The target is a head closure knob protein, possibly a single domain of it. Its binding site combines a largely hydrophobic helix face with neighboring strands that carry charged and aromatic side chains.

Target sequence: MLPQASLVRRAVRRLWDYRFEAYTFQKVTHPDTHITETKLAVIEGGPWPCRISRKNAVPATGGNVSPSTVQQEIKLLCGEELDIPAGASIRVWKDGEEKTLRFKAAGVPFKYDNHQEIELIQEEDHP

The starting design is a 63-residue minibinder: QFEDNYDYARELARALLALALESGDKPFFFRYPSEDYRAYFYVHDGSITITFDDGRSFRIERQ

Predicted structure:
């Protein structure tokens, strides 16, 4: 059992070619002004290897797809040892690429022996 | 960067087979847990078979 578990863990992690960081919001109320400042702070220990898993609800080829009806289930695959709180802001990139994908971590992660799955929600842009 | 569940499972199977061949590990059976799919991996005799809960099956052999 242990040799297979180690081999499985190594195989799973070979496929994690993205990196991510996680951030949490903190509120700080200044005692002099009574103004509350919201502060996004990185969770220490990153960036971590990961993979993004996407599942589209796309109809059969042939054109019934509408942008308004496409649903995506998006999950972050990463090490099971990480404690990523619900509501954390997640930023994901591939080494050598400039684009950063932005999400929020949703709900309680599904943790397994060799990885975890964290549901992601596309981060909404608020001016 | 986007992929379906079968593509990921096949990539995992190739990595599992490569590592098993390198290490000389004995045959083993592994169920990959996921909320999106469940796949069963069986590694033996230089090959790996993937079976999904929907009945689809793939086999990858040593080259």
């Amino acid at each position: 059992m242990l040799p297979q578990a180690s081999l499985v863990r190594r195989a799973v992690r070979r496929l994690w070619d993205y990196r991510f960081e996680a951030y949490t919001f903190q509120k700080v109320t200044h005692p002099d002004t009574h103004i509350t400042e919201t502060k996004l702070a990185v969770i220490e220990g990153g960036p971590w290897p990961c993979r993004i898993s996407r599942k589209n609800a796309v109809p059969a080829t042939g054109g019934n797809v509408s942008p308004s009806t496409v649903q995506q289930e998006i999950k972050l695959l990463c090490g099971e040892e990480l404690d990523i709180p619900a509501g954390a802001s997640i930023r994901v990139w591939k080494d050598g690429e400039e684009k950063t994908l932005r999400f929020k971590a949703a709900g309680v992660p599904f943790k397994y022996d060799n990885h975890q799955e964290i549901e992601l929600i596309q981060e909404e842009d608020h001016p | 960067q986007f992929e379906d569940n079968y593509d990921y499972a096949r990539e995992l199977a190739r990595a599992l087979l490569a590592l098993a061949l390198e290490s000389g590990d004995k045959p083993f059976f592994f169920r990959y847990p996921s909320e999106d799919y469940r796949a069963y991996f069986y590694v033996h005799d230089g090959s790996i078979t993937i079976t999904f809960d929907d009945g689809r099956s793939f086999r990858i052999e040593r080259q």

The binder's first helix lays Y8, L12, A15, L16 and L19 along target L7, V8, A11, V12 and L15. Its first strand and the following loop reach target F110, Y112, H115 and E117. All structures and binding outcomes described here are computed, and none is an experimental measurement. Each variant is made from the running best and compared with it, beginning with the starting design.

The first variant combines L16→F and E35→D, and predicted binding is much weaker. Binder L16, in the helix, rests against target V8 and A11, while loop residue E35 touches target F110 and hydrogen-bonds to Y112 and, through backbone, E117. The variant cannot be placed reliably on the target. A bulkier ring may crowd the helices, or a shorter acid may fall short of its partners, but the two effects cannot be separated.

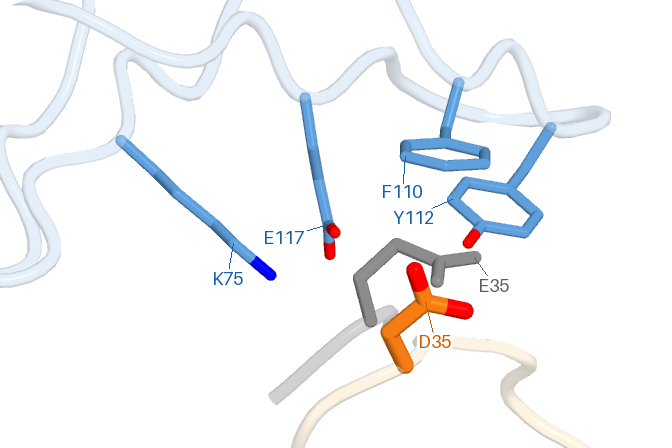
Binder E35→D with target K75, F110, Y112 and E117, showing the old side chain in gray, the new one in orange and target residues in blue. Dashes in these pictures mark polar contacts in a single prediction; a bond that most other predictions lack is treated as absent in the text.

With D4→H, in the binder's opening loop, computed binding goes down. The aspartate has no stable partner, and the histidine only grazes target S53 and R54. The salt bridge from binder E3 to target R51 also disappears, though that need not be the cause.

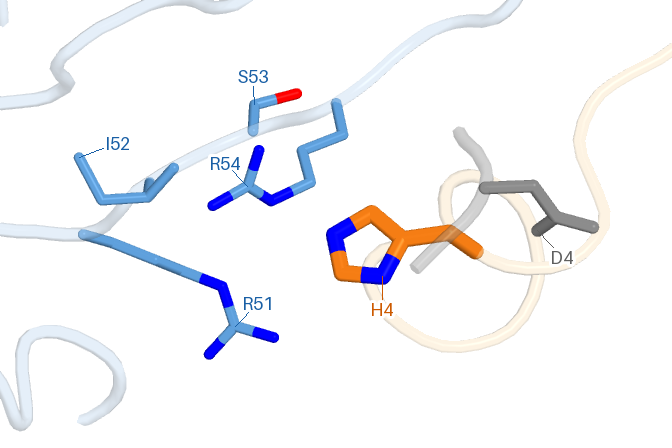
Binder D4→H with target R51, I52, S53 and R54.

A15→N, in the binder helix, is predicted to be neutral. Asparagine keeps alanine's contact with target A11 and adds a hydrogen bond to that residue's backbone, while binder E3 loses its bridge to target R51. Gain and loss may offset each other, and the change is not kept.

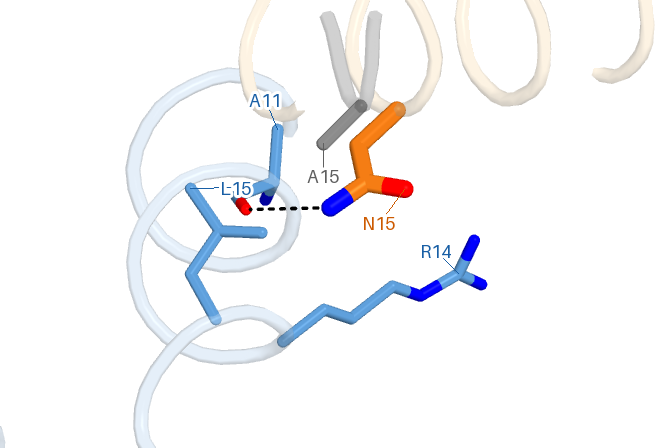
Binder A15→N with target A11, R14 and L15.

The helix change Y8→V is predicted to be severely damaging. The tyrosine spans target L15, R51 and L77, linking the helix and strand parts of the site. With valine, no dependable binding arrangement emerges, probably because a short, branched side chain cannot cover that span and is less suited to a helix.

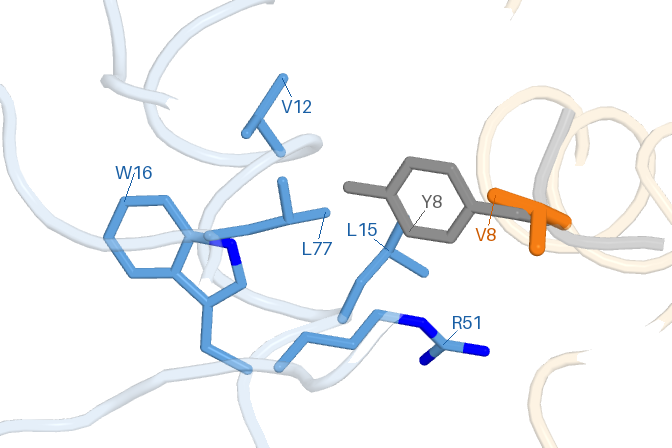
Binder Y8→V with target V12, L15, W16, R51 and L77.

Pairing Y8→V with S34→A sends computed binding sharply down. Besides the tyrosine ring, this removes the hydroxyl with which binder strand residue S34 hydrogen-bonds to target E117. The binder's placement is again uncertain. Since Y8→V does this alone, the variant says little about the alanine.

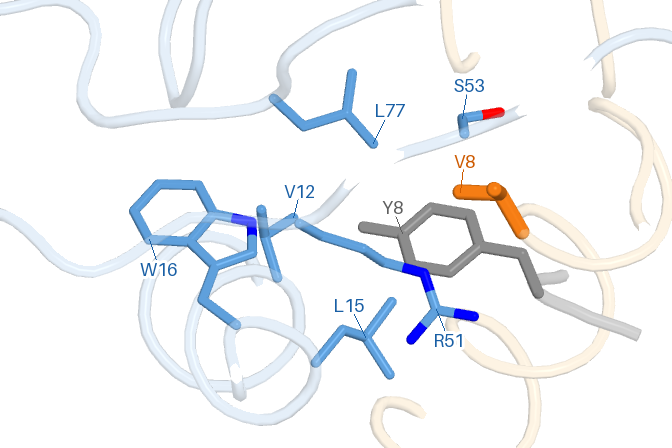
Binder Y8→V with target V12, L15, W16, R51, S53 and L77.

When Y8→F and Y32→F are made together, predicted binding is weaker. Binder F8 retains target L15 and R51 but no longer reaches L77. In the binder strand, F32 lies against target V12 and H115 without tyrosine's hydrogen bond to H115. Binder E35 also loses its bond to target Y112, and binder D36 approaches the similarly charged target E117. Either missing hydroxyl could be responsible.

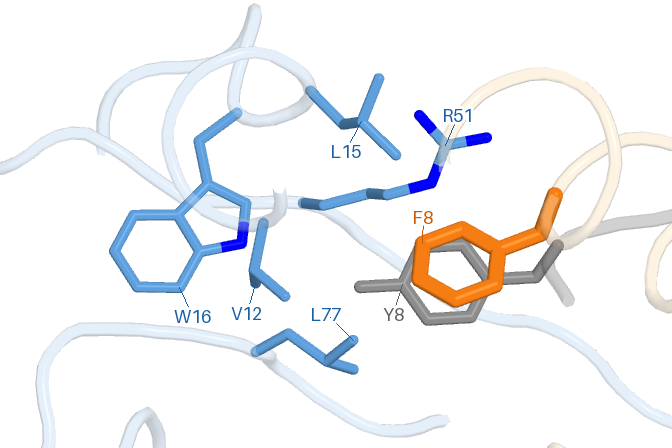
Binder Y8→F with target V12, L15, W16, R51 and L77.

F29→V, in the binder strand, leaves computed binding about level. The phenylalanine has no consistent target contact, whereas the valine makes a backbone hydrogen bond to target Q4. Such a bond requires no particular side chain, and the running best keeps F29.

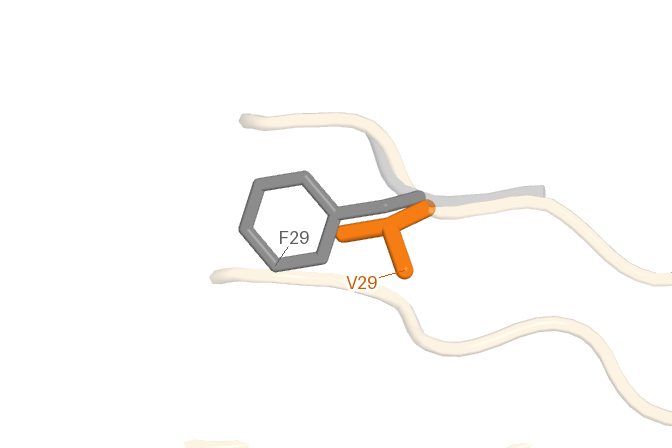
Binder F29→V, with no target residue near enough to draw.

Further along the binder helix, E22→Q is predicted to be tolerated, with no clear gain. Glutamate's faint contact with target R14 vanishes, and binder F2 picks up a contact with target K55. The charge at this position seems to contribute little, and the starting design remains the running best.

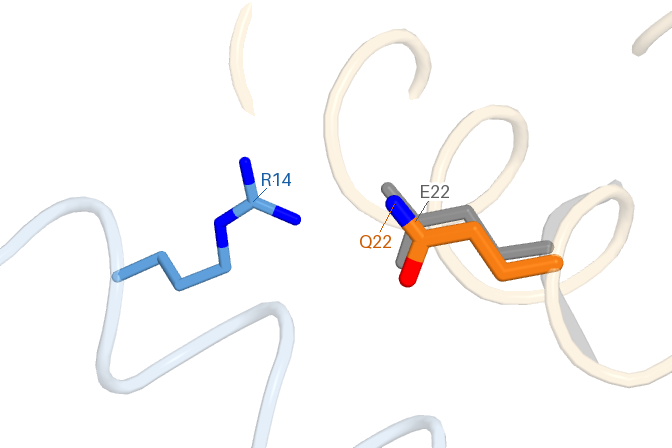
Binder E22→Q with target R14.

The next variant carries S23→E and E35→Q, and computed binding goes up. In the binder helix, S23 only brushes target L7, while the longer, charged E23 forms a salt bridge with target R10. Binder Q35 stays against target F110 and has backbone hydrogen bonds to Y112 and E117. The new bridge may help, as may removing a negative charge near target E117, but neither change is tested alone. Both enter the running best.

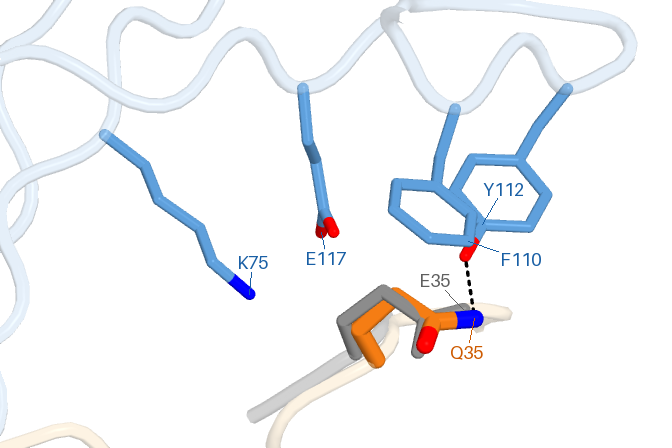
Binder E35→Q with target K75, F110, Y112 and E117.

A13→G, in the binder helix, is predicted to be beneficial. Neither residue has a lasting contact with the target, although binder F2 now meets target Q72. Glycine usually destabilizes helices, and the local contacts do not explain the gain. G13 is carried forward.

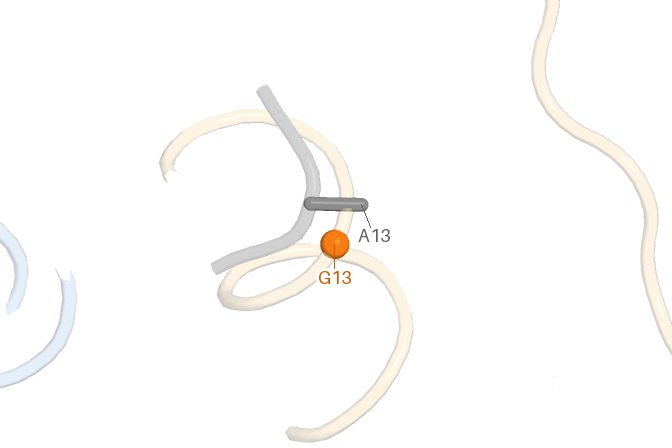
Binder A13→G, with no target residue near enough to draw.

Predicted binding is much weaker after S34→I. Serine's hydrogen bond to target E117 gives way to a glancing contact from a bulky, nonpolar group. Three other binder residues lose contacts: Q35 with target F110, D36 with target K55 and F2 with target Q72. Binder Y32 gains target V12 and binder Q35 bonds to target S53, apparently without compensating. This spot beside a carboxylate seems to suit a small hydrogen-bond donor.

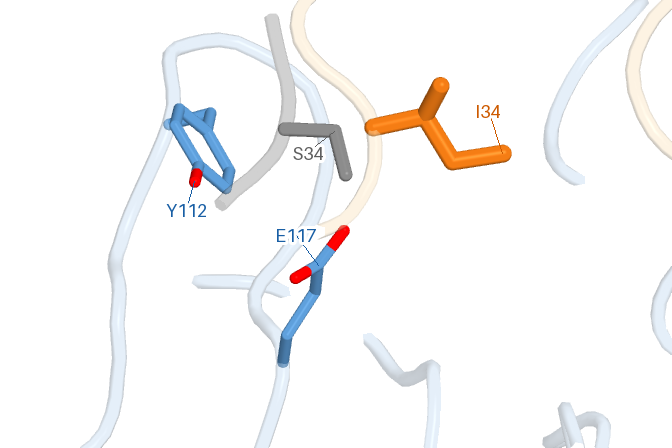
Binder S34→I with target Y112 and E117.

On its own, Y32→F is predicted to be deleterious. The ring still sits against target H115, but the hydrogen bond to it is gone. Because only the hydroxyl is removed, this points to that bond as useful, and its loss may also account for part of the earlier result with two phenylalanines.

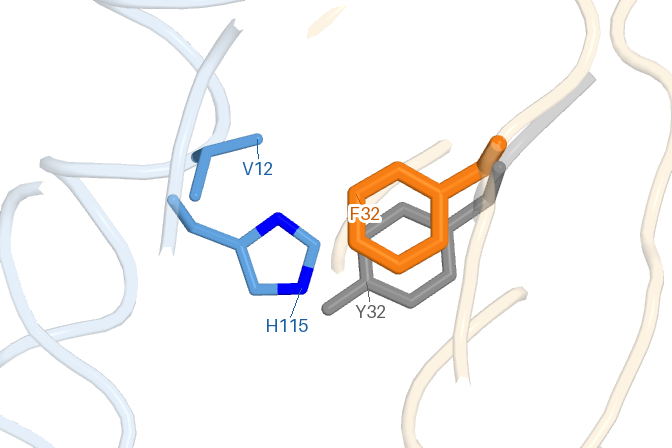
Binder Y32→F with target V12 and H115.

Combining D4→K with L12→A drives computed binding steeply down. Binder D4 has no regular partner, but L12 nestles among target A11, V12 and L15 in the middle of the helix interface. The variant has no trustworthy modelled position. A hydrophobic gap left by alanine is a plausible cause, though the charge reversal may contribute.

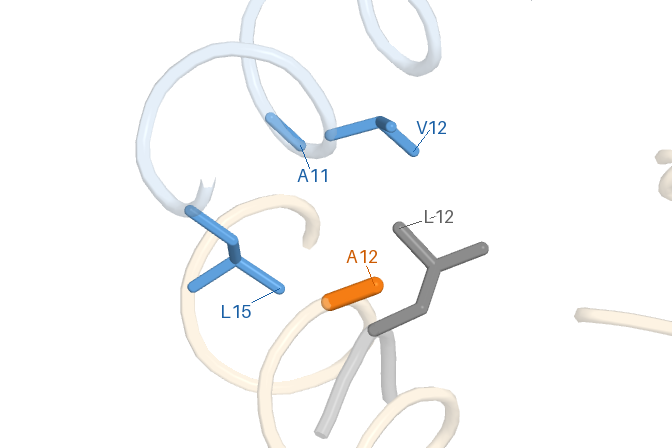
Binder L12→A with target A11, V12 and L15.

Q1→W together with A15→H is predicted to be strongly deleterious. At the binder's tip, glutamine skims target R54, whereas tryptophan lies against target I52, R54 and L101. Histidine extends alanine's contact with target A11 to R14 and L15, and binder F2 loses target Q72. Histidine may be too large to fit comfortably between the helices, but neither change is isolated. More contact does not by itself improve the prediction.

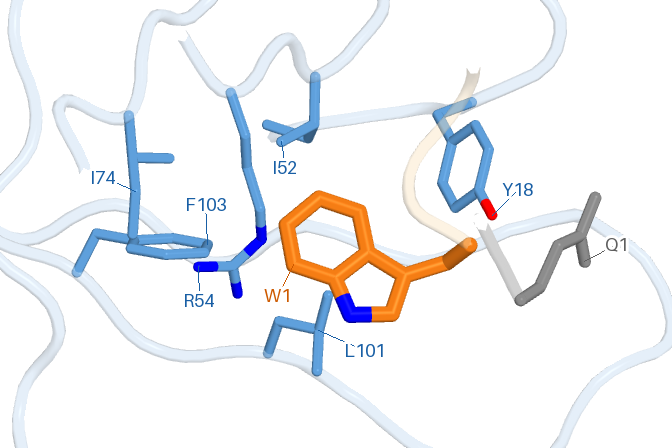
Binder Q1→W, with the old binder laid onto the new pose, among target residues including I52, R54 and L101.

With F30→M in the binder strand, predicted binding is far weaker. Both side chains touch target V8, and binder Q35 even gains contact with target E117, so the contacts leave the drop unexplained. A rigid ring may fill this space or support the binder's fold better than flexible methionine.

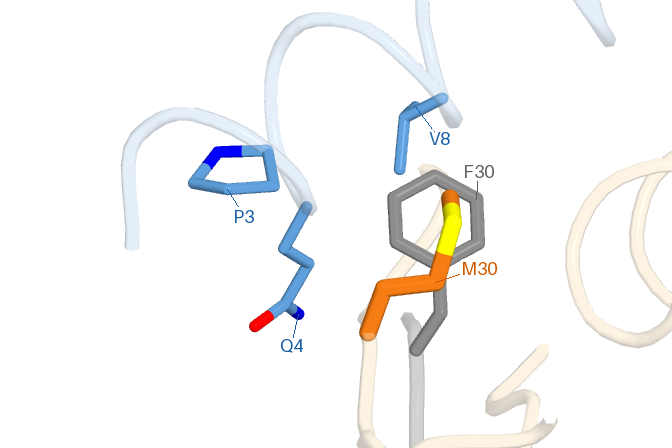
Binder F30→M with target P3, Q4 and V8.

F29→Y is predicted to be neutral. Tyrosine just reaches target P3, where phenylalanine has no steady partner, and binder F2 loses target Q72. As with valine, the side chain here appears to matter little, and the change is not adopted.

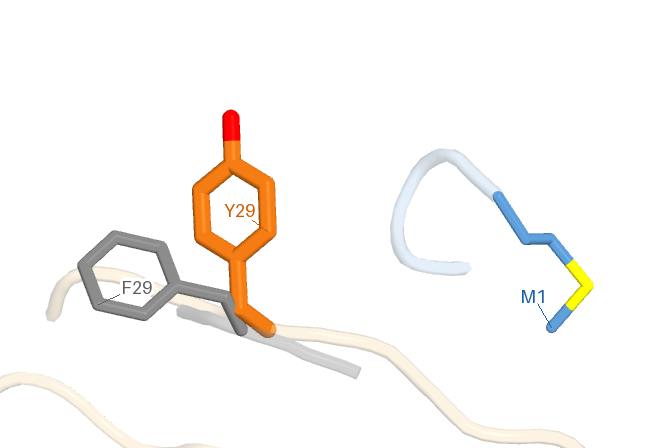
Binder F29→Y with target M1.

After P33→E, in the binder strand, predicted binding is stronger. Glutamate lies against target Y112 as proline does, and nearby binder Q35 gains a hydrogen bond to target E117. Releasing proline's backbone constraint may let the following loop settle more favorably. E33 joins the running best.

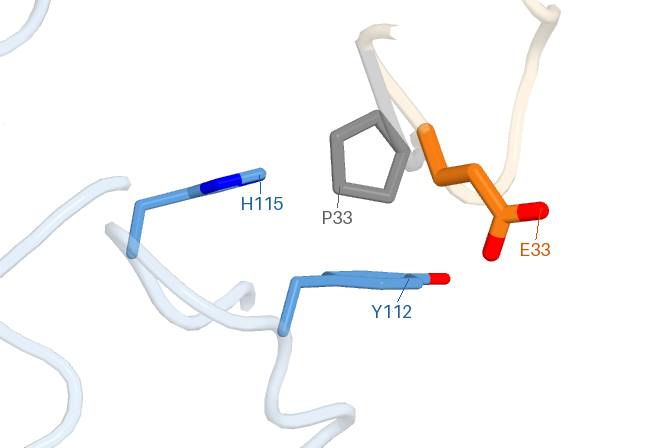
Binder P33→E with target Y112 and H115.

R31→H, in the same strand, brings computed binding down. Neither side chain engages the target consistently, but a hydrogen bond between the backbones of binder E3 and target R54 is lost. The effect is presumably indirect, and R31 stays.

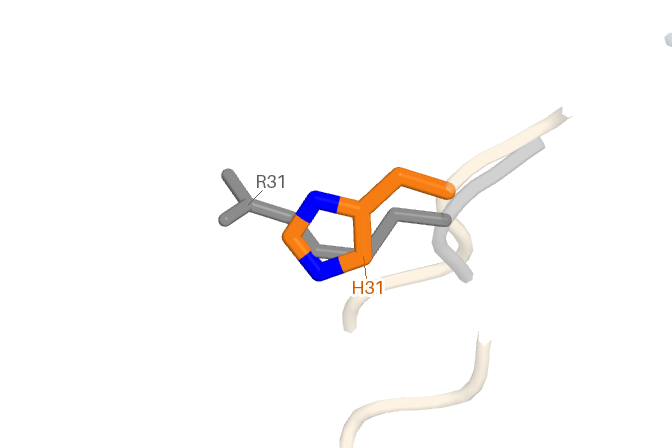
Binder R31→H, with no target residue near enough to draw.

D4→H, now made on the updated running best, leaves predicted binding essentially unchanged. Unlike the unpartnered aspartate, histidine lightly touches target R54 and K55. Binder F2 loses target N56, and binder E3 loses both its bridge to target R51 and its backbone bond to R54. The change is not kept. Its earlier predicted cost also came with loss of that bridge, which suggests that the outcome depends on the rest of the design.

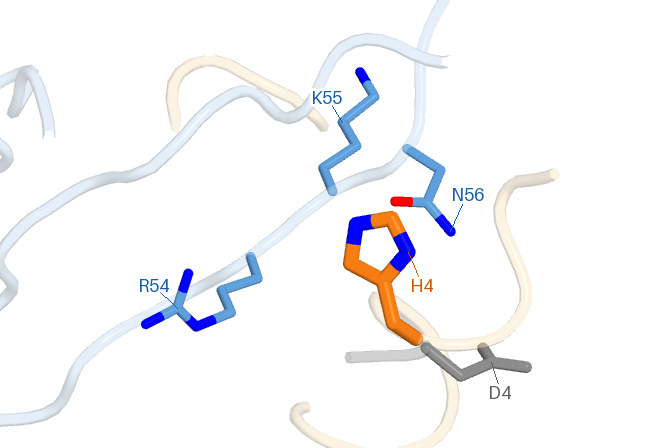
Binder D4→H with target R54, K55 and N56.

The overall best design carries S23→E, E35→Q, A13→G and P33→E, and its predicted binding is much stronger than the starting design's, with a confidently modelled interface.

Final sequence: QFEDNYDYARELGRALLALALEEGDKPFFFRYESQDYRAYFYVHDGSITITFDDGRSFRIERQ

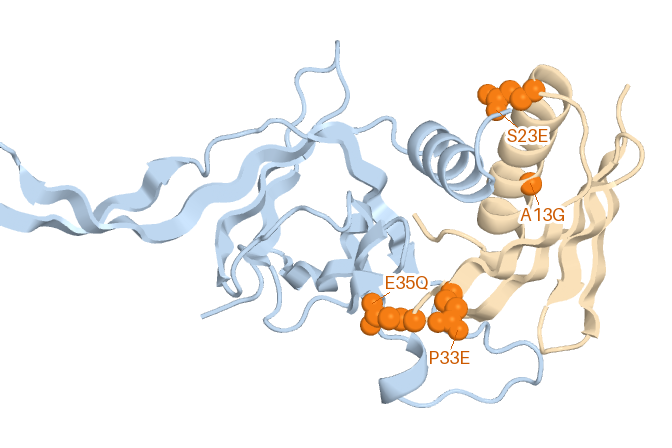
The final complex, with the target in pale blue, the binder in pale orange and side chains that differ from the start as orange spheres.

Against the target helix, the predictions favor a hydrophobic binder face: Y8 reaching target L15, R51 and L77, leucines at 12, 16 and 19, a compact residue at 15, and F28 and F30 covering target Q4, L7 and V8. Acidic binder residues border this face, with E3 and E11 pairing with target R51 and E23 with target R10. Glycine is preferred to alanine at binder position 13, for no evident interface reason.

Against the target strands, they favor well-placed hydrogen bonds: binder Y32 to target H115, binder S34 to target E117, and binder Q35 to target Y112 and E117, with glutamate rather than proline at 33. Binder positions 22 and 29 tolerate the changes tried. The predictions argue against valine at 8, methionine at 30, histidine at 31, removing the hydroxyl at 32 and isoleucine at 34. Shrinking binder L12, shortening residue 35 or placing rings at 1, 15 or 16 also looks risky, although that evidence comes only from paired changes.